# Mutations in an antibody Fv modelled against an acetolactate synthase small subunit

Target, the acetolactate synthase small subunit from Kytococcus (possibly one domain of it): MKRHALSVTAENHPGVLTKVCGLFATRDANIQYLAAAPTLQKGVSHMTIVVRANDQFDVEDLITHVEQVPHVVAVEAIDDVDAVATELQTTADRAPRTVGSLTQRAF

Starting Fv: VH: EVQLVESGGGLVQPGGSLRLSCAASGFKIRTRTMHWVRQAPGKGLEWVSAILTGKGITYYADSVKGRFTISRDNSKNTLYLQMNSLRAEDTAVYYCARNFAGVGASFGTFDVWGQGTLVTVSS VL: DIQMTQSPSSLSASVGDRVTITCQASQDISNRLNWYQQKPGKAPKLLIYDASKLHTGVPSRFSGSGSGTDFTFTISSLQPEDIATYYCQQYYSLPLTFGQGTKVEIK

Folding the sequences together gives this model.
Amino acid sequence: MKRHALSVTAENHPGVLTKVCGLFATRDANIQYLAAAPTLQKGVSHMTIVVRANDQFDVEDLITHVEQVPHVVAVEAIDDVDAVATELQTTADRAPRTVGSLTQRAF
Amino acid sequence: EVQLVESGGGLVQPGGSLRLSCAASGFKIRTRTMHWVRQAPGKGLEWVSAILTGKGITYYADSVKGRFTISRDNSKNTLYLQMNSLRAEDTAVYYCARNFAGVGASFGTFDVWGQGTLVTVSS
Amino acid sequence: DIQMTQSPSSLSASVGDRVTITCQASQDISNRLNWYQQKPGKAPKLLIYDASKLHTGVPSRFSGSGSGTDFTFTISSLQPEDIATYYCQQYYSLPLTFGQGTKVEIK
Repeated sequence: MKRHALSVTAENHPGVLTKVCGLFATRDANIQYLAAAPTLQKGVSHMTIVVRANDQFDVEDLITHVEQVPHVVAVEAIDDVDAVATELQTTADRAPRTVGSLTQRAF
Repeated sequence: EVQLVESGGGLVQPGGSLRLSCAASGFKIRTRTMHWVRQAPGKGLEWVSAILTGKGITYYADSVKGRFTISRDNSKNTLYLQMNSLRAEDTAVYYCARNFAGVGASFGTFDVWGQGTLVTVSS
Repeated sequence: DIQMTQSPSSLSASVGDRVTITCQASQDISNRLNWYQQKPGKAPKLLIYDASKLHTGVPSRFSGSGSGTDFTFTISSLQPEDIATYYCQQYYSLPLTFGQGTKVEIK
């Protein structure tokens, strides 16, 4: 199992995030981290997606299909997946949690 | 190893044309936003142009708009800058640069640079 | 266009000295500021992005701080290999613009 990370820039529109995430599911890629936030450009948002997938996963094929989703402006492959995952995990660790009602399992 | 290598610089007269190439290795150029940045001799850095992934939306500095064209050939893993109607003030070392990709929007951060190629526009 | 003004234009310091360079933007750019090092005859190299984040592989003696219009770049203990010109650069809006550079020399 290997991790891959993508940076996706898209216009704000209902269903864009759903369509992008669905492309991972059809390729047996498990989304480990997902963060989405508005950019400084009005009406444009950025998504960072880290996936875990098997050796047959074709990240270039995925990028091609994500680029074709309506309202997606750009898709970029991230070199340092471990750095991105660490940054996203640090944010998750700061979030308050109810003691005893959560497991240590990630998704 | 990620590497960018520019070529195609040289001496050209005002009004002339030149095409710069930037060969990429260690990554697929189609997966990253790419830029051209120039530096006049003894001067600072000036952003020239960008090309995004996917449909390849392009941006240009006002000083070159209408005269320069950024493009890429994904099958050759190469970025290009076509420069037309050249002027003396276009004299510079031209660098290709790769846009950083990480958490958040980072358009305009240059994580890998080539060695540069010199363009001299002189009568 | 956003003008970036660096101070000083040049400086000389001894090995081991703390070096400080400032960069002022002509308008609020949030934290959208990068620092680059350019050694003589070489291409620039990214040191710091988002005002304060150290790029992978950059020695910890380099640091950055600031937000809004006023930014600071620091070398905690100057080394002989740090002889270079340093540039700040904003990416808040197009056109992307650089400071005029600060040349750092050893006494």

The site comprises a strand (V73 to A77), a loop (I78 to D80), two helical patches (E60 to E67 and V84 to L88) and nearby L40, H46 and T48. Much of it is acidic. Heavy-chain CDR-H1 and CDR-H2 meet the strand and first helix, CDR-H3 reaches the loop and second helix, and the light chain contacts L40, D80 and E87.

All structures and effects come from computation, with no experimental measurement. Numbering is sequential along each chain. Each round mutates the template, the best design so far.

## Round 1: light-chain Y91R

Changing light-chain Y to R at position 91 is expected to enhance affinity greatly, and the variant becomes the template. Neither CDR-L3 side chain steadily contacts the target, so the benefit may be indirect. Heavy-chain T33 and G104 gain backbone hydrogen bonds to target E76 and T48, and an unfavorable pairing of heavy-chain D111 with target D79 disappears.

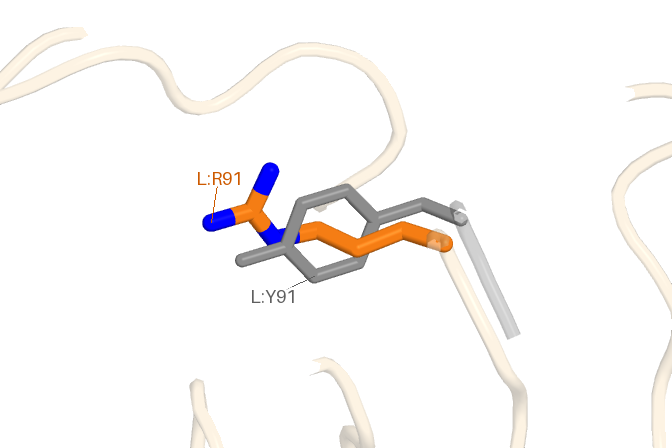
Light-chain Y91R, with the old side chain gray and the new one orange; target residues, blue in close-ups, are too distant to appear. Only one of the repeated predictions is pictured each time, with dashes for its possible hydrogen bonds; the text counts only contacts that most of the models share.

## Round 2: heavy-chain N99T

Heavy-chain N to T at position 99 is expected to reduce affinity and is dropped. In CDR-H3, asparagine has no stable target contact, whereas threonine grazes target E76. Heavy-chain G104 gains a hydrogen bond to target H46, so the contacts do not explain the loss.

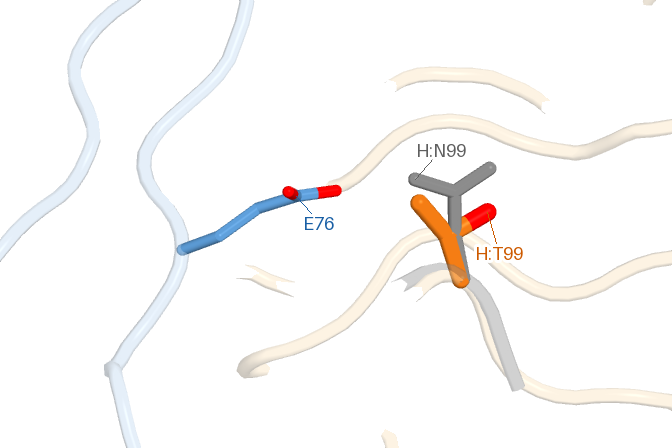
Heavy-chain N99T with target E76.

## Round 3: heavy-chain T31I

Lower affinity is expected from heavy-chain T to I at position 31, so threonine stays. Both CDR-H1 residues lie against target A77 and bond to it backbone to backbone. Isoleucine also reaches target I63, but that added hydrophobic contact does not yield a better design.

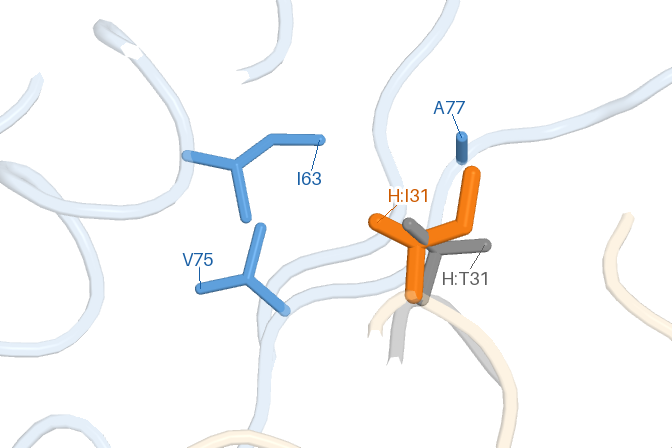
Heavy-chain T31I with target I63, V75 and A77.

## Round 4: heavy-chain A101P and A105Y

Heavy-chain A to P at position 101, with A to Y at position 105, is expected to reduce affinity sharply and is discarded. In the template, these CDR-H3 alanines rest on target I78 and on T39 and H46, respectively. The variant cannot be placed reliably. Proline's rigidity or tyrosine's bulk could be responsible.

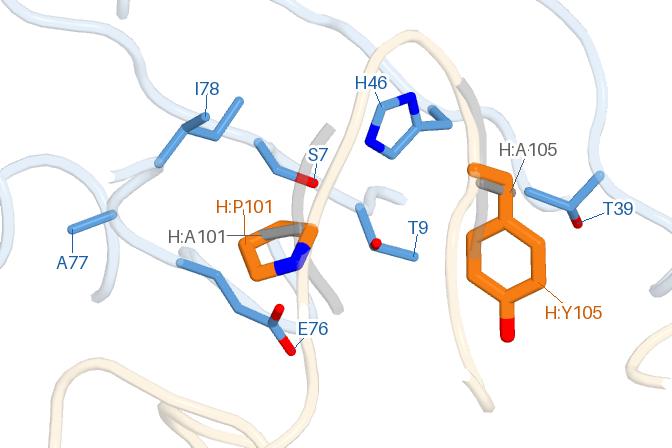
Heavy-chain A101P and A105Y with target S7, T9, T39, H46 and E76 to I78.

## Round 5: heavy-chain T31K and A101I

Pairing heavy-chain T to K at position 31 with A to I at position 101 is expected to reduce affinity greatly, leaving the template unchanged. The original residues contact target A77 and I78. Both replacements are larger and might crowd this stretch, but no dependable binding geometry emerges to show it.

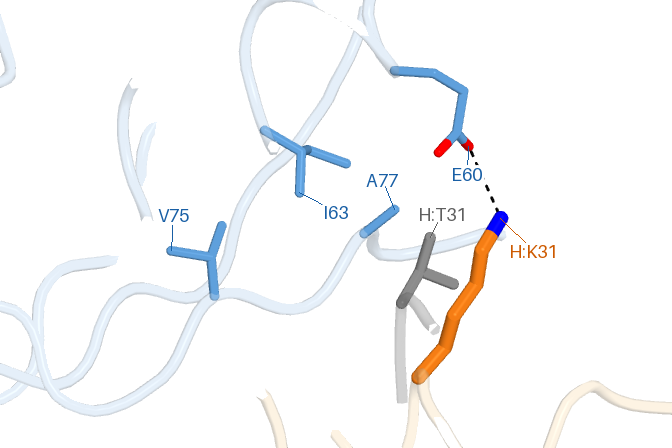
Heavy-chain T31K with target E60, I63, V75 and A77.

## Round 6: heavy-chain G104S

Heavy-chain G to S at position 104 is expected to leave affinity about the same and is not adopted. The glycine backbone hydrogen-bonds to target T48, while serine only brushes H46 and T48. The backbone of heavy-chain V103 now bonds to T48, which may compensate.

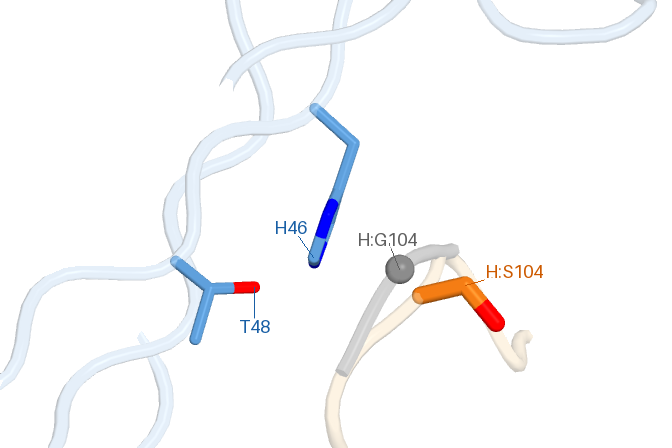
Heavy-chain G104S with target H46 and T48.

## Round 7: heavy-chain K28F and G102A

A large drop in affinity is expected from heavy-chain K to F at position 28 with G to A at position 102, and neither is kept. K28 forms a salt bridge with target E60 that phenylalanine cannot make. G102 lightly touches target H46, T48, I78 and V84. The variant's placement is uncertain, and the two effects cannot be separated.

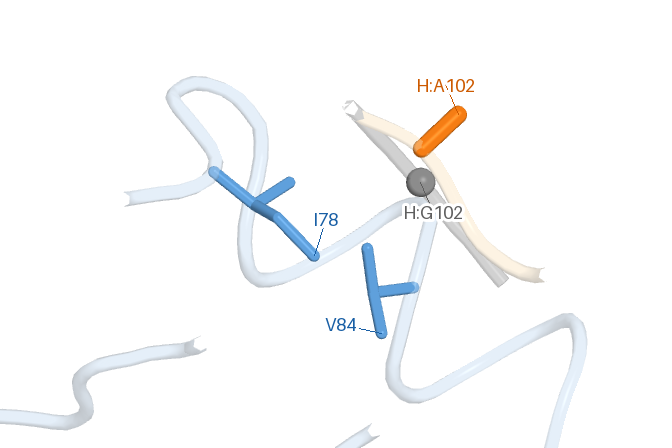
Heavy-chain G102A with target I78 and V84.

## Round 8: heavy-chain K55R

Affinity is expected to hold steady with heavy-chain K to R at position 55, so lysine remains. In CDR-H2, lysine skims target V72, whereas arginine hydrogen-bonds to its backbone. The charge is conserved, and the new bond apparently adds little.

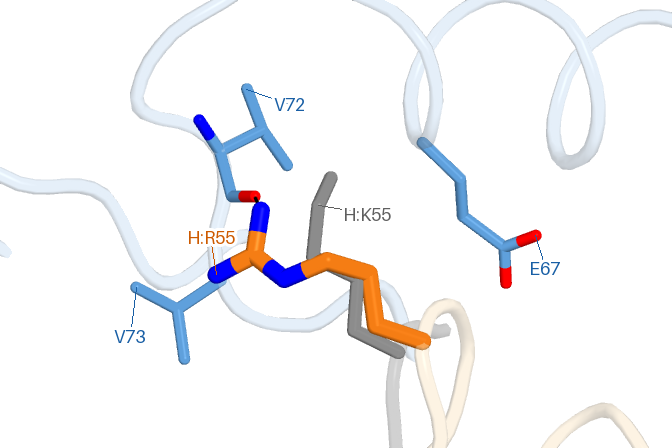
Heavy-chain K55R with target E67, V72 and V73.

## Round 9: heavy-chain T33H

Heavy-chain T to H at position 33 is expected to enhance affinity and enters the template. Histidine preserves threonine's backbone and side-chain hydrogen bonds to target E76 and also packs against it. Heavy-chain R32 gains packing and a salt bridge with E76, and heavy-chain N99 gains a hydrogen bond to it. Fuller engagement of this glutamate probably accounts for the improvement.

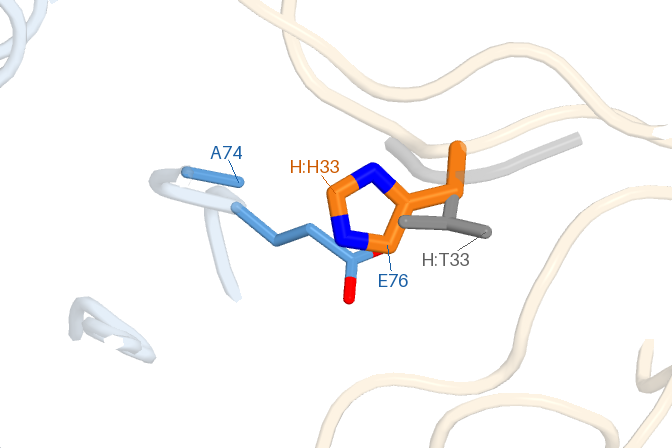
Heavy-chain T33H with target A74 and E76.

## Round 10: heavy-chain G102K and light-chain S30D

Together, heavy-chain G to K at position 102 and light-chain S to D at position 30 are expected to reduce affinity markedly, and both are rejected. Like glycine, lysine makes only glancing contacts, here with target S7, H46, T48 and I78, and it finds no acidic partner. Neither light-chain residue steadily meets the target. The contacts do not identify the cause.

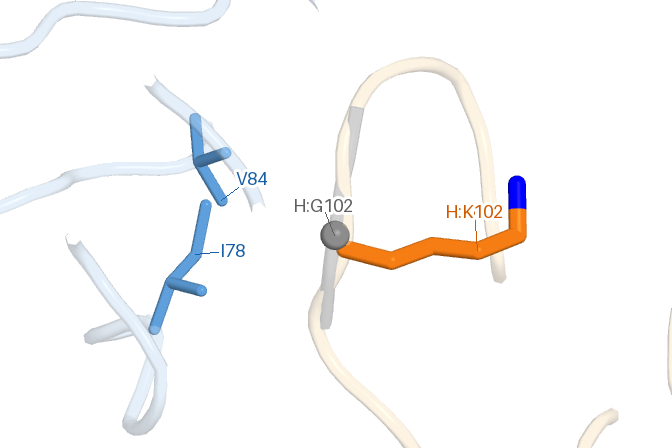
Heavy-chain G102K with target I78 and V84.

## Round 11: heavy-chain T31H and R98A

Heavy-chain T to H at position 31, plus R to A at position 98, is expected to reduce affinity severely and is set aside. In the template, T31 contacts target A77 and R98 forms a salt bridge with target D79. The variant has no trustworthy orientation. Losing the bridge is a plausible cause, although histidine may contribute.

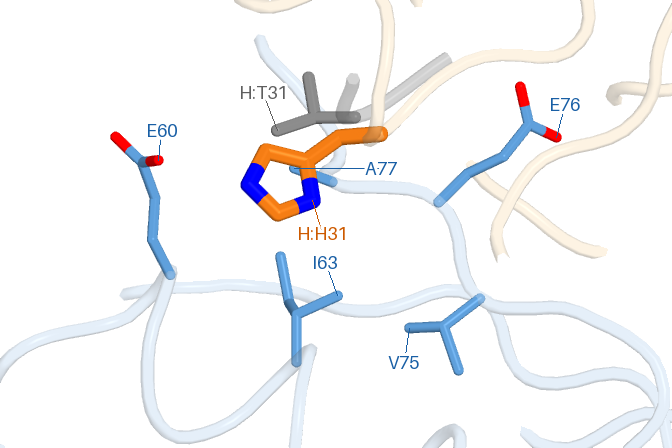
Heavy-chain T31H, laid onto the template's pose, with target E60, I63, V75, E76 and A77.

## Round 12: heavy-chain K55R

On the template carrying H33, heavy-chain K to R at position 55 is again expected to make little difference to affinity and is not retained. Lysine has no lasting contact here, while arginine bonds to the backbone of target V72. Loss of the salt bridge between heavy-chain K28 and target E60 may offset that gain.

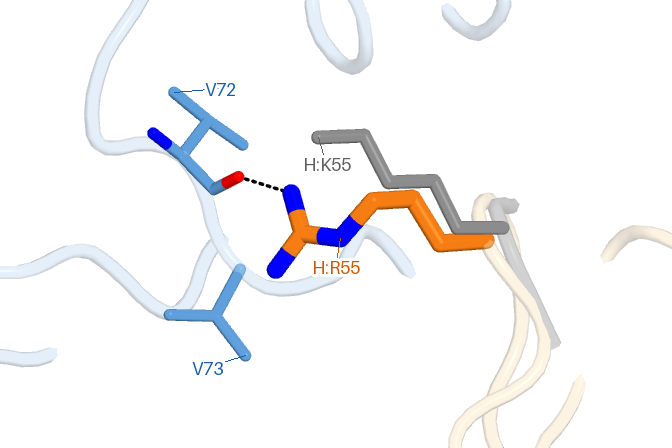
Heavy-chain K55R with target V72 and V73.

## Round 13: light-chain S30G

No appreciable change in affinity is expected from light-chain S to G at position 30, and serine stays. Neither CDR-L1 residue holds a target contact, consistent with a peripheral position.

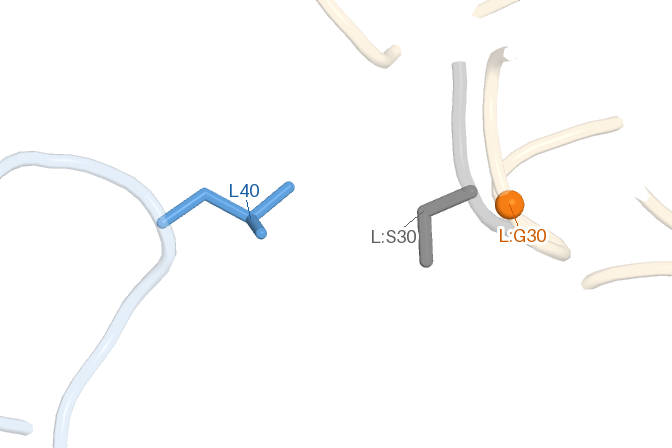
Light-chain S30G with target L40.

## Round 14: heavy-chain T31F and S106H

Heavy-chain T to F at position 31, with S to H at position 106, is expected to enhance affinity, and both join the template. Phenylalanine keeps the contacts with target A77 and extends across target E60 and I63. Position 106 in CDR-H3 makes no stable contact either way. Heavy-chain R32 and N99 lose some contacts with target E76 and A77. The broader aromatic packing may outweigh these losses, but an indirect contribution from H106 remains possible.

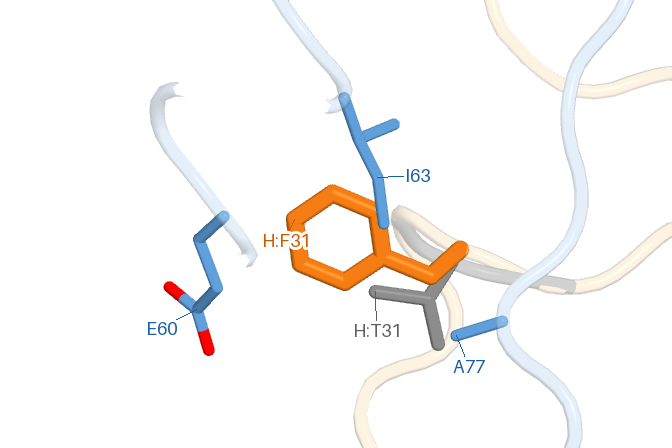
Heavy-chain T31F with target E60, I63 and A77.

## Round 15: heavy-chain F31V

Replacing heavy-chain F with V at position 31 is expected to reduce affinity, so phenylalanine remains. Valine retains the contacts with target A77 but loses E60 and I63. Since isoleucine reaches I63 without benefit in round 3, the ring's size and shape probably matter more than hydrophobicity alone.

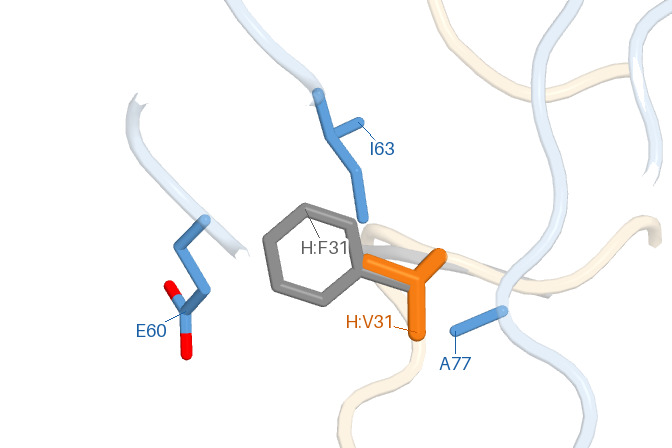
Heavy-chain F31V with target E60, I63 and A77.

## Round 16: heavy-chain R98F

Heavy-chain R to F at position 98 is expected to reduce affinity greatly and is discarded. The salt bridge with target D79 vanishes, and phenylalanine finds no steady partner. Heavy-chain F100 gains packing and a backbone bond with D79, but heavy-chain R32 and A101 lose contacts with target E76, and F31 loses packing on target A77. With round 11, this suggests that the arginine helps anchor the interface.

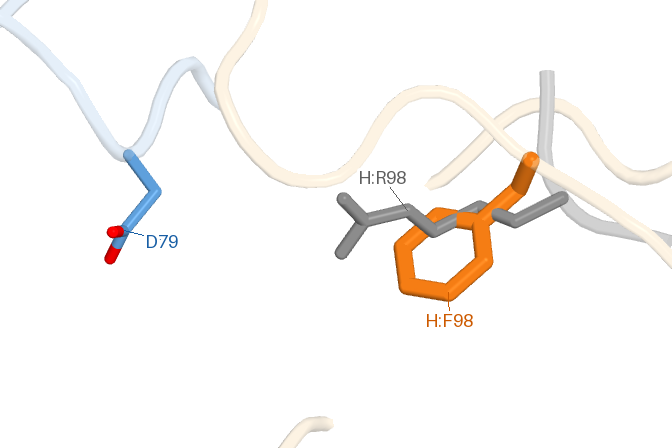
Heavy-chain R98F with target D79.

## Round 17: heavy-chain G102W

Heavy-chain G to W at position 102 is expected to have a roughly neutral effect on affinity and is not carried forward. Glycine's faint contacts with target T48, I78 and V84 give way to packing on A83, V84 and E87. The position can evidently accommodate bulk, though without a clear gain.

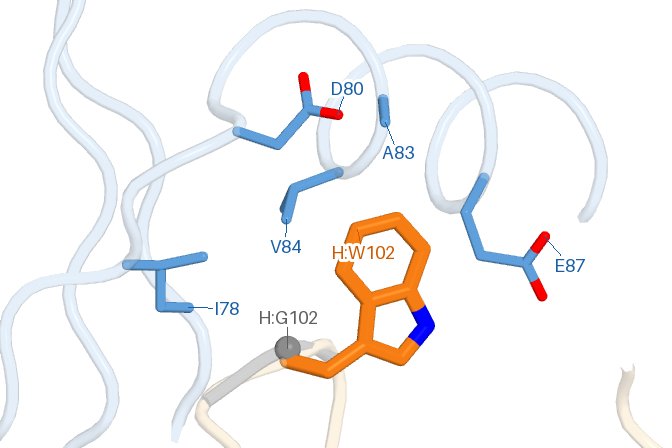
Heavy-chain G102W with target I78, D80, A83, V84 and E87.

## Best design and target preferences

The best design arises in round 14 and carries light-chain Y91R and heavy-chain T31F, T33H and S106H. Its interface is confidently modelled, and its predicted affinity is far above that of the starting Fv.

Its sequence: VH: EVQLVESGGGLVQPGGSLRLSCAASGFKIRFRHMHWVRQAPGKGLEWVSAILTGKGITYYADSVKGRFTISRDNSKNTLYLQMNSLRAEDTAVYYCARNFAGVGAHFGTFDVWGQGTLVTVSS VL: DIQMTQSPSSLSASVGDRVTITCQASQDISNRLNWYQQKPGKAPKLLIYDASKLHTGVPSRFSGSGSGTDFTFTISSLQPEDIATYYCQQRYSLPLTFGQGTKVEIK

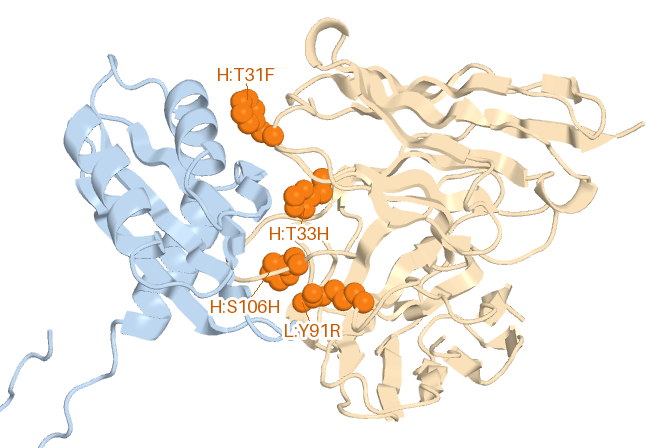
The final complex, with the target pale blue, the binder pale orange and side chains that differ from the start as orange spheres.

The predictions favor basic side chains facing the target's acids: heavy-chain R98 at D79, R32 at E76 and D79, R30 at E67 and K28 at E60. Of these, only R98 is tested alone. They also favor heavy-chain H33 against target E76, F31 spanning target E60, I63 and A77, and light-chain R91 despite its lack of direct contact.

Heavy-chain A101, V103, G104 and A105 fit against target I78, the V84 helix, H46 and T48, while light-chain R32 and Y92 cover target L40. Enlarging the alanines fares poorly, though only in paired mutations. The predictions argue against removing heavy-chain R98, placing valine or isoleucine at heavy-chain position 31 or threonine at 99, and assuming that an extra contact, as at heavy-chain positions 55 and 102, improves a design.